Q: The target is an HTH marR-type domain-containing protein, with this sequence: MTRTYKEVINEMNRAYTELYILLFQDLKDEFGLTGQQESMLFHINLNENTTANHIATTFNISKSAVSQVLSKLEKQKMISKQVNPNNKREYFLTLGPNGSKYIERLSELDDVLIEKYFSKIDIEALQQMTDTLTKINKVILEEKQKALDCNE

The starting minibinder is: MSLFIMLMKAQHFIKKQFSPDRFFDLMARLAILYEEMKKSKSLEEAEFRMMKVLAKIMLQITSSKDSTDEIFKKVVKIIEDDYEEVKREQ

The two are predicted to dock like this:
Amino acid sequence: MTRTYKEVINEMNRAYTELYILLFQDLKDEFGLTGQQESMLFHINLNENTTANHIATTFNISKSAVSQVLSKLEKQKMISKQVNPNNKREYFLTLGPNGSKYIERLSELDDVLIEKYFSKIDIEALQQMTDTLTKINKVILEEKQKALDCNE
Amino acid sequence: MSLFIMLMKAQHFIKKQFSPDRFFDLMARLAILYEEMKKSKSLEEAEFRMMKVLAKIMLQITSSKDSTDEIFKKVVKIIEDDYEEVKREQ
Repeated sequence: MTRTYKEVINEMNRAYTELYILLFQDLKDEFGLTGQQESMLFHINLNENTTANHIATTFNISKSAVSQVLSKLEKQKMISKQVNPNNKREYFLTLGPNGSKYIERLSELDDVLIEKYFSKIDIEALQQMTDTLTKINKVILEEKQKALDCNE
Repeated sequence: MSLFIMLMKAQHFIKKQFSPDRFFDLMARLAILYEEMKKSKSLEEAEFRMMKVLAKIMLQITSSKDSTDEIFKKVVKIIEDDYEEVKREQ
């Protein structure tokens, strides 16, 4: 029986979609954050000494919209503000106590997913999946690099 | 927090915001960027820097009131700017 690439890719997409949905149930935010709140928190966690003005300017988001999200995060103790010693009219944004707990919970989640689910799958099967994805990525990278080189 | 978890979360928003063609384009661009990072950085450093890029993308998508086309241009620019910076660091 000869299967087409379209048939195989449709099956892969369905399998990936189901995997995503099942894993996302474990990734659900226990702290009740919206996607915008979570995205802002991640940005603050990963970008030392960021400020409300920097976020508003960099992402072209109104200062009032940024302030509203930050106010909610501050009320939940997900973030804290620290006066910039070099500009006292400015606050550096950092994780608050609950923000630190949230990030710590996410750091632990990898180990939980392995223990609950992935360790029950033959490691050679997981390695084969990795090898196949790596081959697909290599093909895509080569085709994208050809396009970039031609457009220079 | 791991690159896997961060990527899962970012993919959720990218999939919701963009057509399948644009989703795959962004994934390919991210893969190119990540491979370029790994040429000169440890795996841990490359993963951390990739997570910063993903956080920027998520924030752009979740906070912007722009059209889908404008958001896509801004997301592509985030990836391209970091790629050029990584190239200069080599």

A: All structures and binding effects here come from computational predictions, not measurements.

Q: What does serine in place of the binder's Met58 do?

A: Met58, in helix 3, rests against target Phe42. The mutant underperforms in silico by a wide margin. Serine only grazes target Ser39, and is probably too short and polar to cover the Phe42 ring.

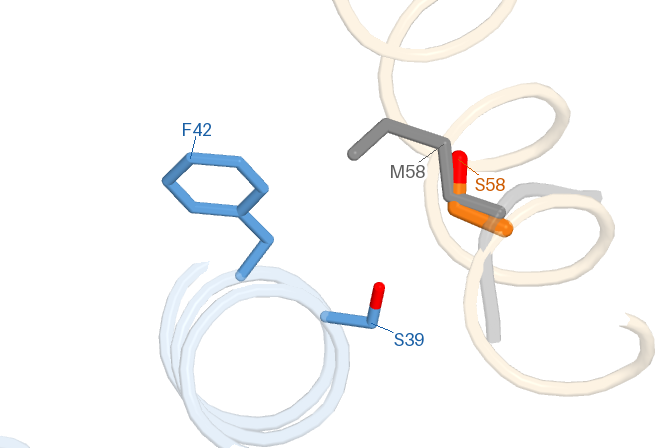
Serine in place of Met58 near target Ser39 and Phe42, with the old side chain gray, the new one orange and target residues blue. The close-ups each come from a single predicted structure, whose polar contacts are dashed; only those that persist from model to model count as bonds in the text.

Q: And proline in place of Lys56, in the same helix?

A: Lys56 lies against target Phe59. This mutation is predicted to weaken binding greatly. Proline still touches Phe59, so the likely problem is the backbone: lacking an amide hydrogen, proline tends to disrupt helices.

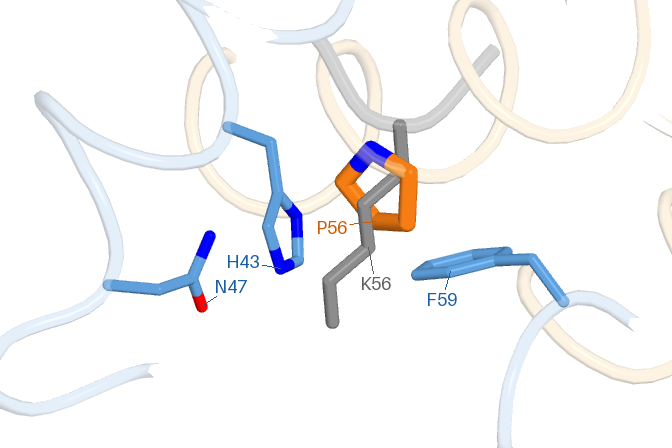
Proline in place of Lys56, with target His43, Asn47 and Phe59.

Q: What about glutamate in place of Met6, asparagine in place of Leu59 and serine in place of Gln60?

A: Met6, in helix 1, contacts target Phe42. Leu59 nestles among target Ser39, Met40, His43 and Phe59, and Gln60 also touches Phe59. The combination is predicted to diminish binding sharply, and no reliable bound arrangement emerges. Making two hydrophobic contact residues polar is a plausible cause, though the mutations cannot be separated.

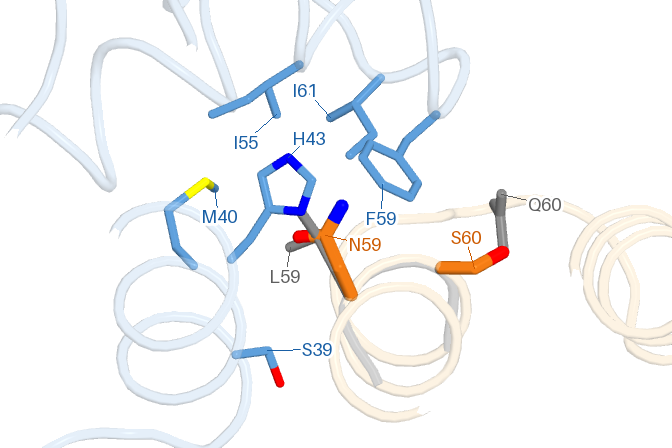
Asparagine in place of Leu59 and serine in place of Gln60, overlaid on the earlier pose near target Met40, His43 and Phe59.

Q: How does methionine in place of Ala55 fare?

A: Ala55 sits against target Phe42. The mutant badly underperforms in silico, and its placement on the target is uncertain. Helix 3 may lie too close here to admit a long side chain.

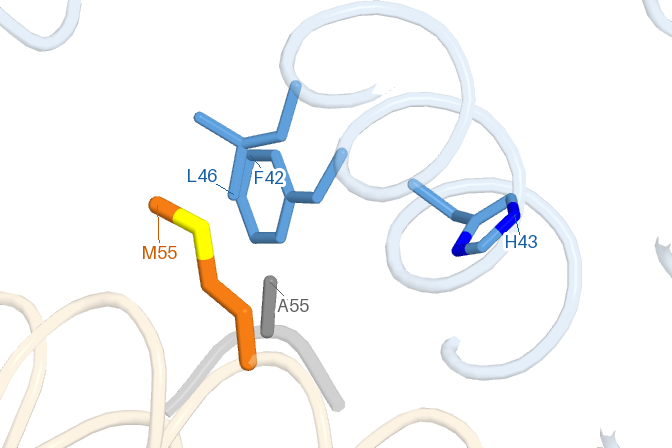
Methionine in place of Ala55, with target Phe42, His43 and Leu46.

Q: Suppose there is glycine in place of Ala28, leucine in place of Ile32 and serine in place of Thr62?

A: Ala28 and Ile32, in helix 2, have no consistent target contact. Thr62 touches target Gly35, Gln36 and Ser39, hydrogen bonding to Ser39. Predicted binding is essentially unchanged, so the starting design remains the reference for comparison. Gly28 makes no stable contact, Leu32 reaches target Leu141, and Ser62 retains the Gln36 contact and the hydrogen bond, which may explain the tolerance.

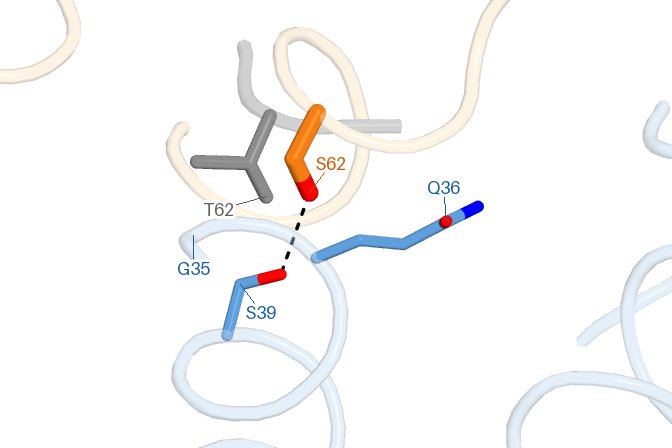
Serine in place of Thr62, with target Gly35, Gln36 and Ser39.

Q: What follows from histidine in place of Met1, phenylalanine in place of Ala31 and glutamine in place of Ser63?

A: Met1 touches target Phe42 and Leu106, and its backbone hydrogen bonds to target Ser107. Ala31 has no regular partner, while Ser63 hydrogen bonds to target Gln36 and touches Ile61. Together the mutations are predicted to weaken binding. His1 merely brushes Ser107, and Phe31 finds no partner. Gln63 hydrogen bonds to the target's Ser39 and Gln36 backbone and reaches Met40, but these gains may not offset the losses at position 1.

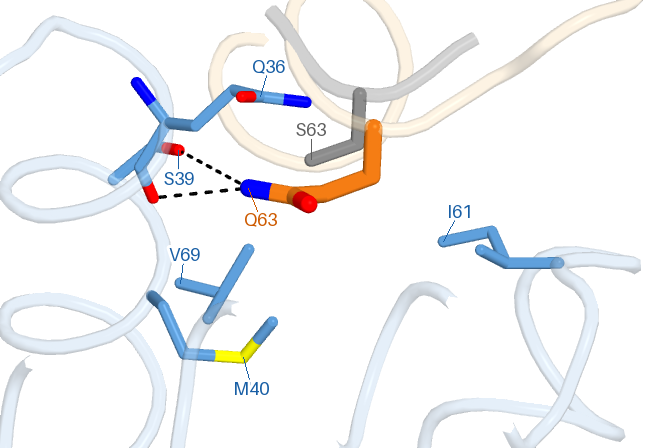
Glutamine in place of Ser63, with target Gln36, Ser39, Met40 and Ile61.

Q: What happens with tyrosine in place of Phe13?

A: Phe13, in helix 1, lies over target Gly35. The mutation is predicted to boost binding, and this mutant becomes the reference. Tyrosine keeps that contact and adds a hydrogen bond to target Glu38, so its hydroxyl seems to suit this polar spot. Other contacts shift too, with binder Phe4 gaining target Leu113 and binder Met8 losing target Tyr20 and Leu27, so the cause may be broader.

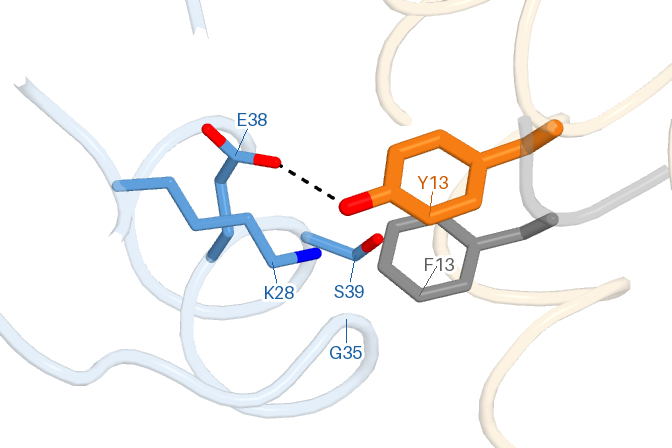
Tyrosine in place of Phe13, with target Gly35, Glu38 and Ser39.

Q: And aspartate in place of Pro20?

A: Pro20, in helix 2, makes no lasting target contact. The mutant matches the reference in silico and is not kept. Aspartate hydrogen bonds to target Asn13, but a bond at the interface edge may be worth little when water competes for it.

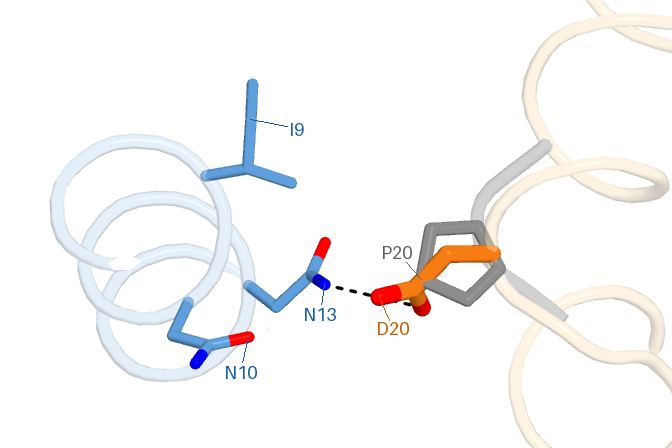
Aspartate in place of Pro20, with target Ile9, Asn10 and Asn13.

Q: What does methionine in place of Ala28 do?

A: In the current reference, Ala28 touches target Asn137. The mutant underperforms in silico. Methionine reaches target Ile140 and Leu141, but the salt bridge between binder Asp25 and target Lys144 disappears. The extra bulk may nudge helix 2 out of position.

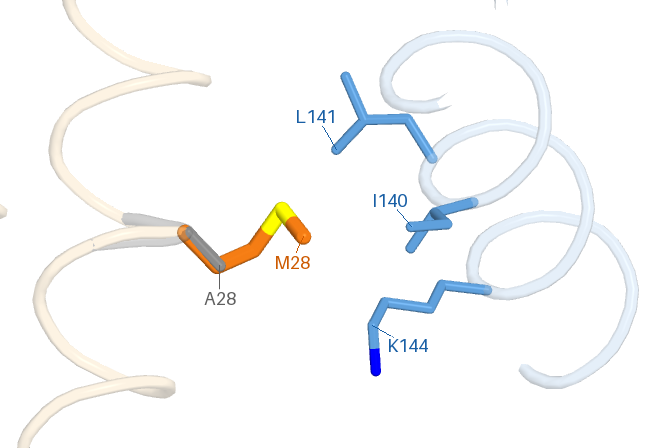
Methionine in place of Ala28, with the old binder overlaid on the new pose near target Ile140, Leu141 and Lys144.

Q: How about phenylalanine in place of Tyr13, glutamine in place of Lys41 and lysine in place of Glu70?

A: Tyr13 contacts target Gly35 and hydrogen bonds to Glu38; the other two have no stable target partners, before or after. Predicted binding stays about level, and the reference stands. Phe13 keeps Gly35 but loses the hydrogen bond. Either the other mutations compensate or the hydroxyl matters less than it seemed.

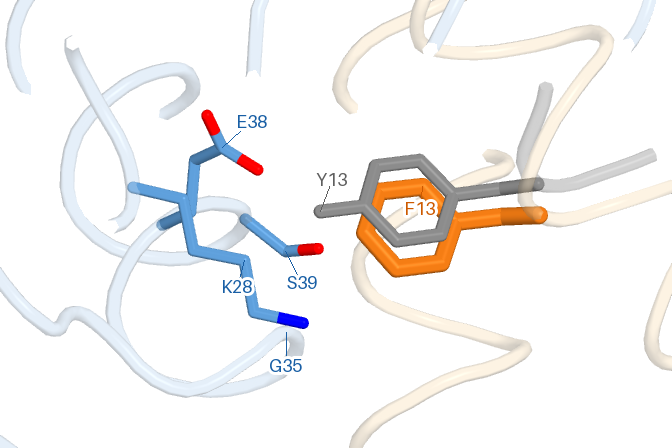
Phenylalanine in place of Tyr13, with target Gly35, Glu38 and Ser39.

Q: What about tyrosine in place of Phe4, arginine in place of Met6 and glycine in place of Ala31?

A: Phe4 rests on target Leu113 and Phe118, Met6 on target Phe42 and Leu46, and Ala31 has no consistent contact. This set is predicted to diminish binding severely, leaving no trustworthy model of the complex. Polar groups facing hydrophobic patches could be responsible, as could glycine loosening helix 2.

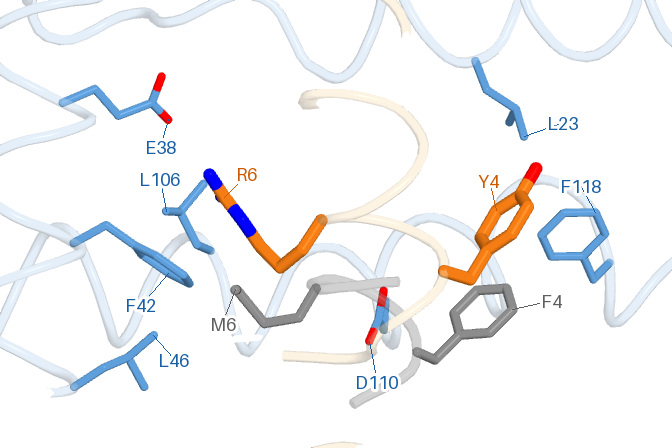
Tyrosine in place of Phe4 and arginine in place of Met6, with target Phe42, Leu46 and Phe118.

Q: And alanine in place of Lys56, valine in place of Leu59 and serine in place of Thr62?

A: Lys56 touches target Phe59, Leu59 meets target Ser39, Met40, His43 and Phe59, and Thr62 touches target Gly35 and Gln36 and hydrogen bonds to Ser39. The mutant outperforms the reference in silico and replaces it, so all three mutations carry forward. The smaller residues keep those contacts except Gly35. Binder Tyr13 and Gln60 gain hydrogen bonds to the backbones of target Gly35 and Phe59, respectively, though binder Met58 loses one to Ser39. Less bulk may let helix 3 settle better, but no single mutation can be credited.

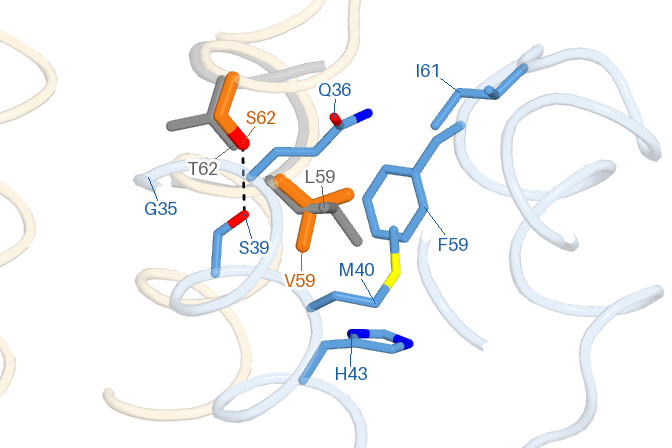
Valine in place of Leu59 and serine in place of Thr62, with target Gln36, Ser39, Met40, His43 and Phe59.

Q: What comes of histidine in place of Ala31, asparagine in place of Gln60 and methionine in place of Ser62?

A: Ala31 just brushes target Asn137, Gln60 touches target Phe59 and bonds to its backbone, and Ser62 touches target Gln36 and bonds to Ser39. The mutations are predicted to weaken binding drastically. His31 leans on Asn137, but Asn60 and Met62 hold no stable contacts, and Tyr13 loses its bond to target Gly35. Methionine may be too large and asparagine too short to keep helix 3 seated.

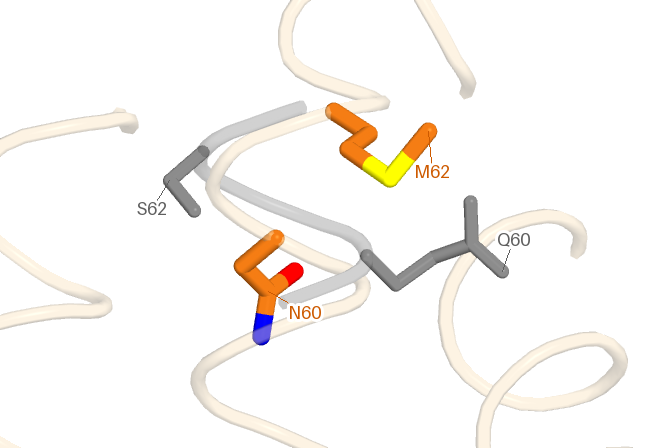
Asparagine in place of Gln60 and methionine in place of Ser62, with the old binder overlaid on the new pose and no target residue near enough to draw.

Q: How does isoleucine in place of Met1 fare?

A: Met1 now touches target Phe42, Ile103 and Leu106, with a backbone hydrogen bond to Ser107. In silico there is no appreciable difference, and methionine stays. Isoleucine retains the Leu106 contact and the backbone bond, which may be enough here.

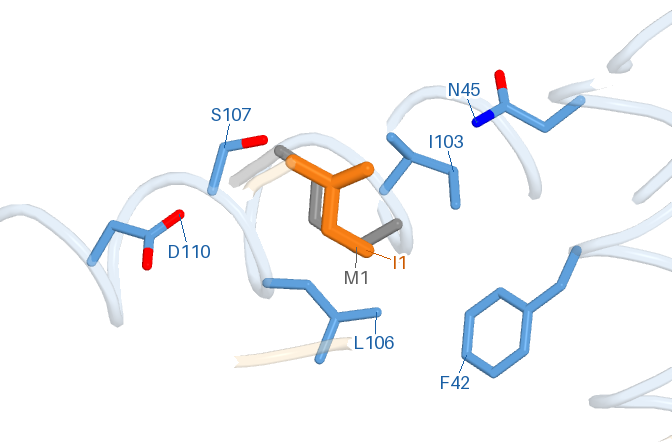
Isoleucine in place of Met1, with target Phe42, Ile103, Leu106 and Ser107.

Q: And isoleucine in place of Met6?

A: Met6 lies against target Phe42. The mutation is predicted to diminish binding. Isoleucine still touches Phe42, but binder Met1 loses target Leu106, Ser2 its backbone bond to target Asp110, and Phe4 its contact with target Phe118. The branched side chain may shift the start of helix 1.

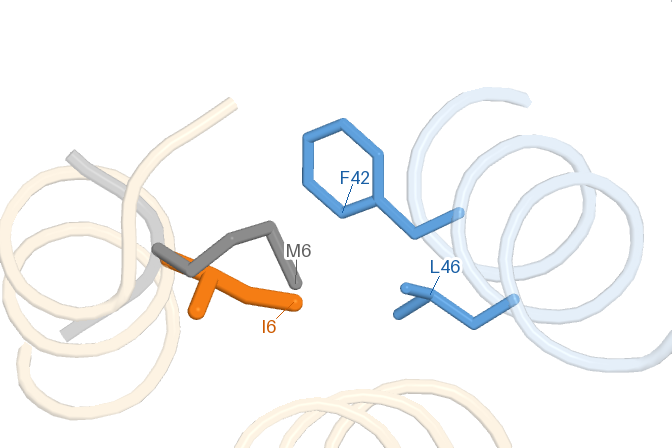
Isoleucine in place of Met6, with target Phe42 and Leu46.

Q: What about lysine in place of Tyr13, valine in place of Ile32 and threonine in place of Ser62?

A: Tyr13 touches target Gly35 and Ser39 and hydrogen bonds to Gly35 and Glu38. Ile32 contacts target Leu141, while Ser62 touches target Gln36 and bonds to Ser39. The mutant underperforms in silico. Lys13 forms a salt bridge with Glu38 but loses the Gly35 bond, Val32 falls short of Leu141, and Thr62 keeps serine's contacts while adding Gly35. Binder Ser2 also loses its bonds to target Asp110. The salt bridge apparently cannot offset these losses.

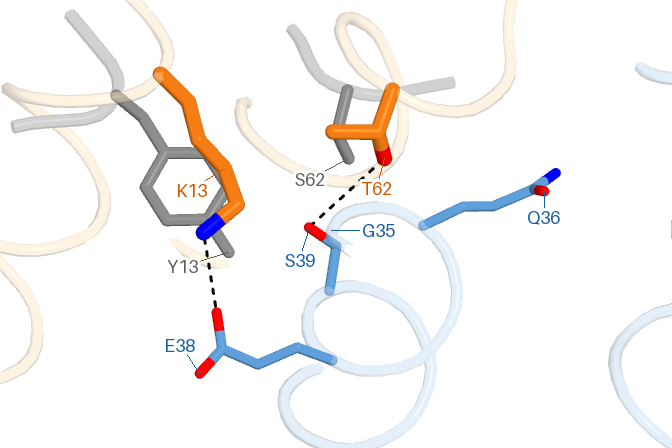
Lysine in place of Tyr13 and threonine in place of Ser62, with target Gly35, Gln36, Glu38 and Ser39.

Q: Which design is best overall?

A: The reference carrying Tyr13, Ala56, Val59 and Ser62. It far outperforms the start in silico, with a confidently predicted interface. Its sequence is: MSLFIMLMKAQHYIKKQFSPDRFFDLMARLAILYEEMKKSKSLEEAEFRMMKVLAAIMVQISSSKDSTDEIFKKVVKIIEDDYEEVKREQ

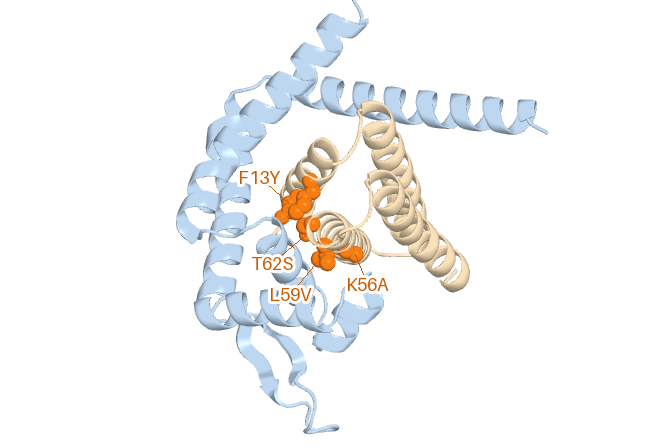
The final complex, with the target pale blue, the binder pale orange and side chains that differ from the start as orange spheres.

Q: What does this target want from a binder?

A: The predictions favor hydrophobic cover for target Phe42, with methionine at binder positions 6 and 58 and a small alanine at 55. Along helix 3 they favor Ala56, Val59 and Ser62 as a compact group, with Ser62 bonding to target Ser39 and Gln60 reaching the backbone of target Phe59.

At the binder's N-terminus, they favor methionine or isoleucine at 1, Ser2 beside target Asp110, and Phe4 against target Leu113 and Phe118. Position 13 suits an aromatic ring over target Gly35, tentatively tyrosine. In helix 2, a small residue at 28 appears to leave room for the salt bridge from Asp25 to target Lys144.

The predictions argue against proline within helix 3, bulk at 28 or 55, branching at 6 and serine at 58. Less certainly, since these were grouped mutations, they disfavor charge at 6, a polar residue at 59 and bulk at 62. A new contact alone is no assurance of stronger predicted binding, especially when it costs existing ones.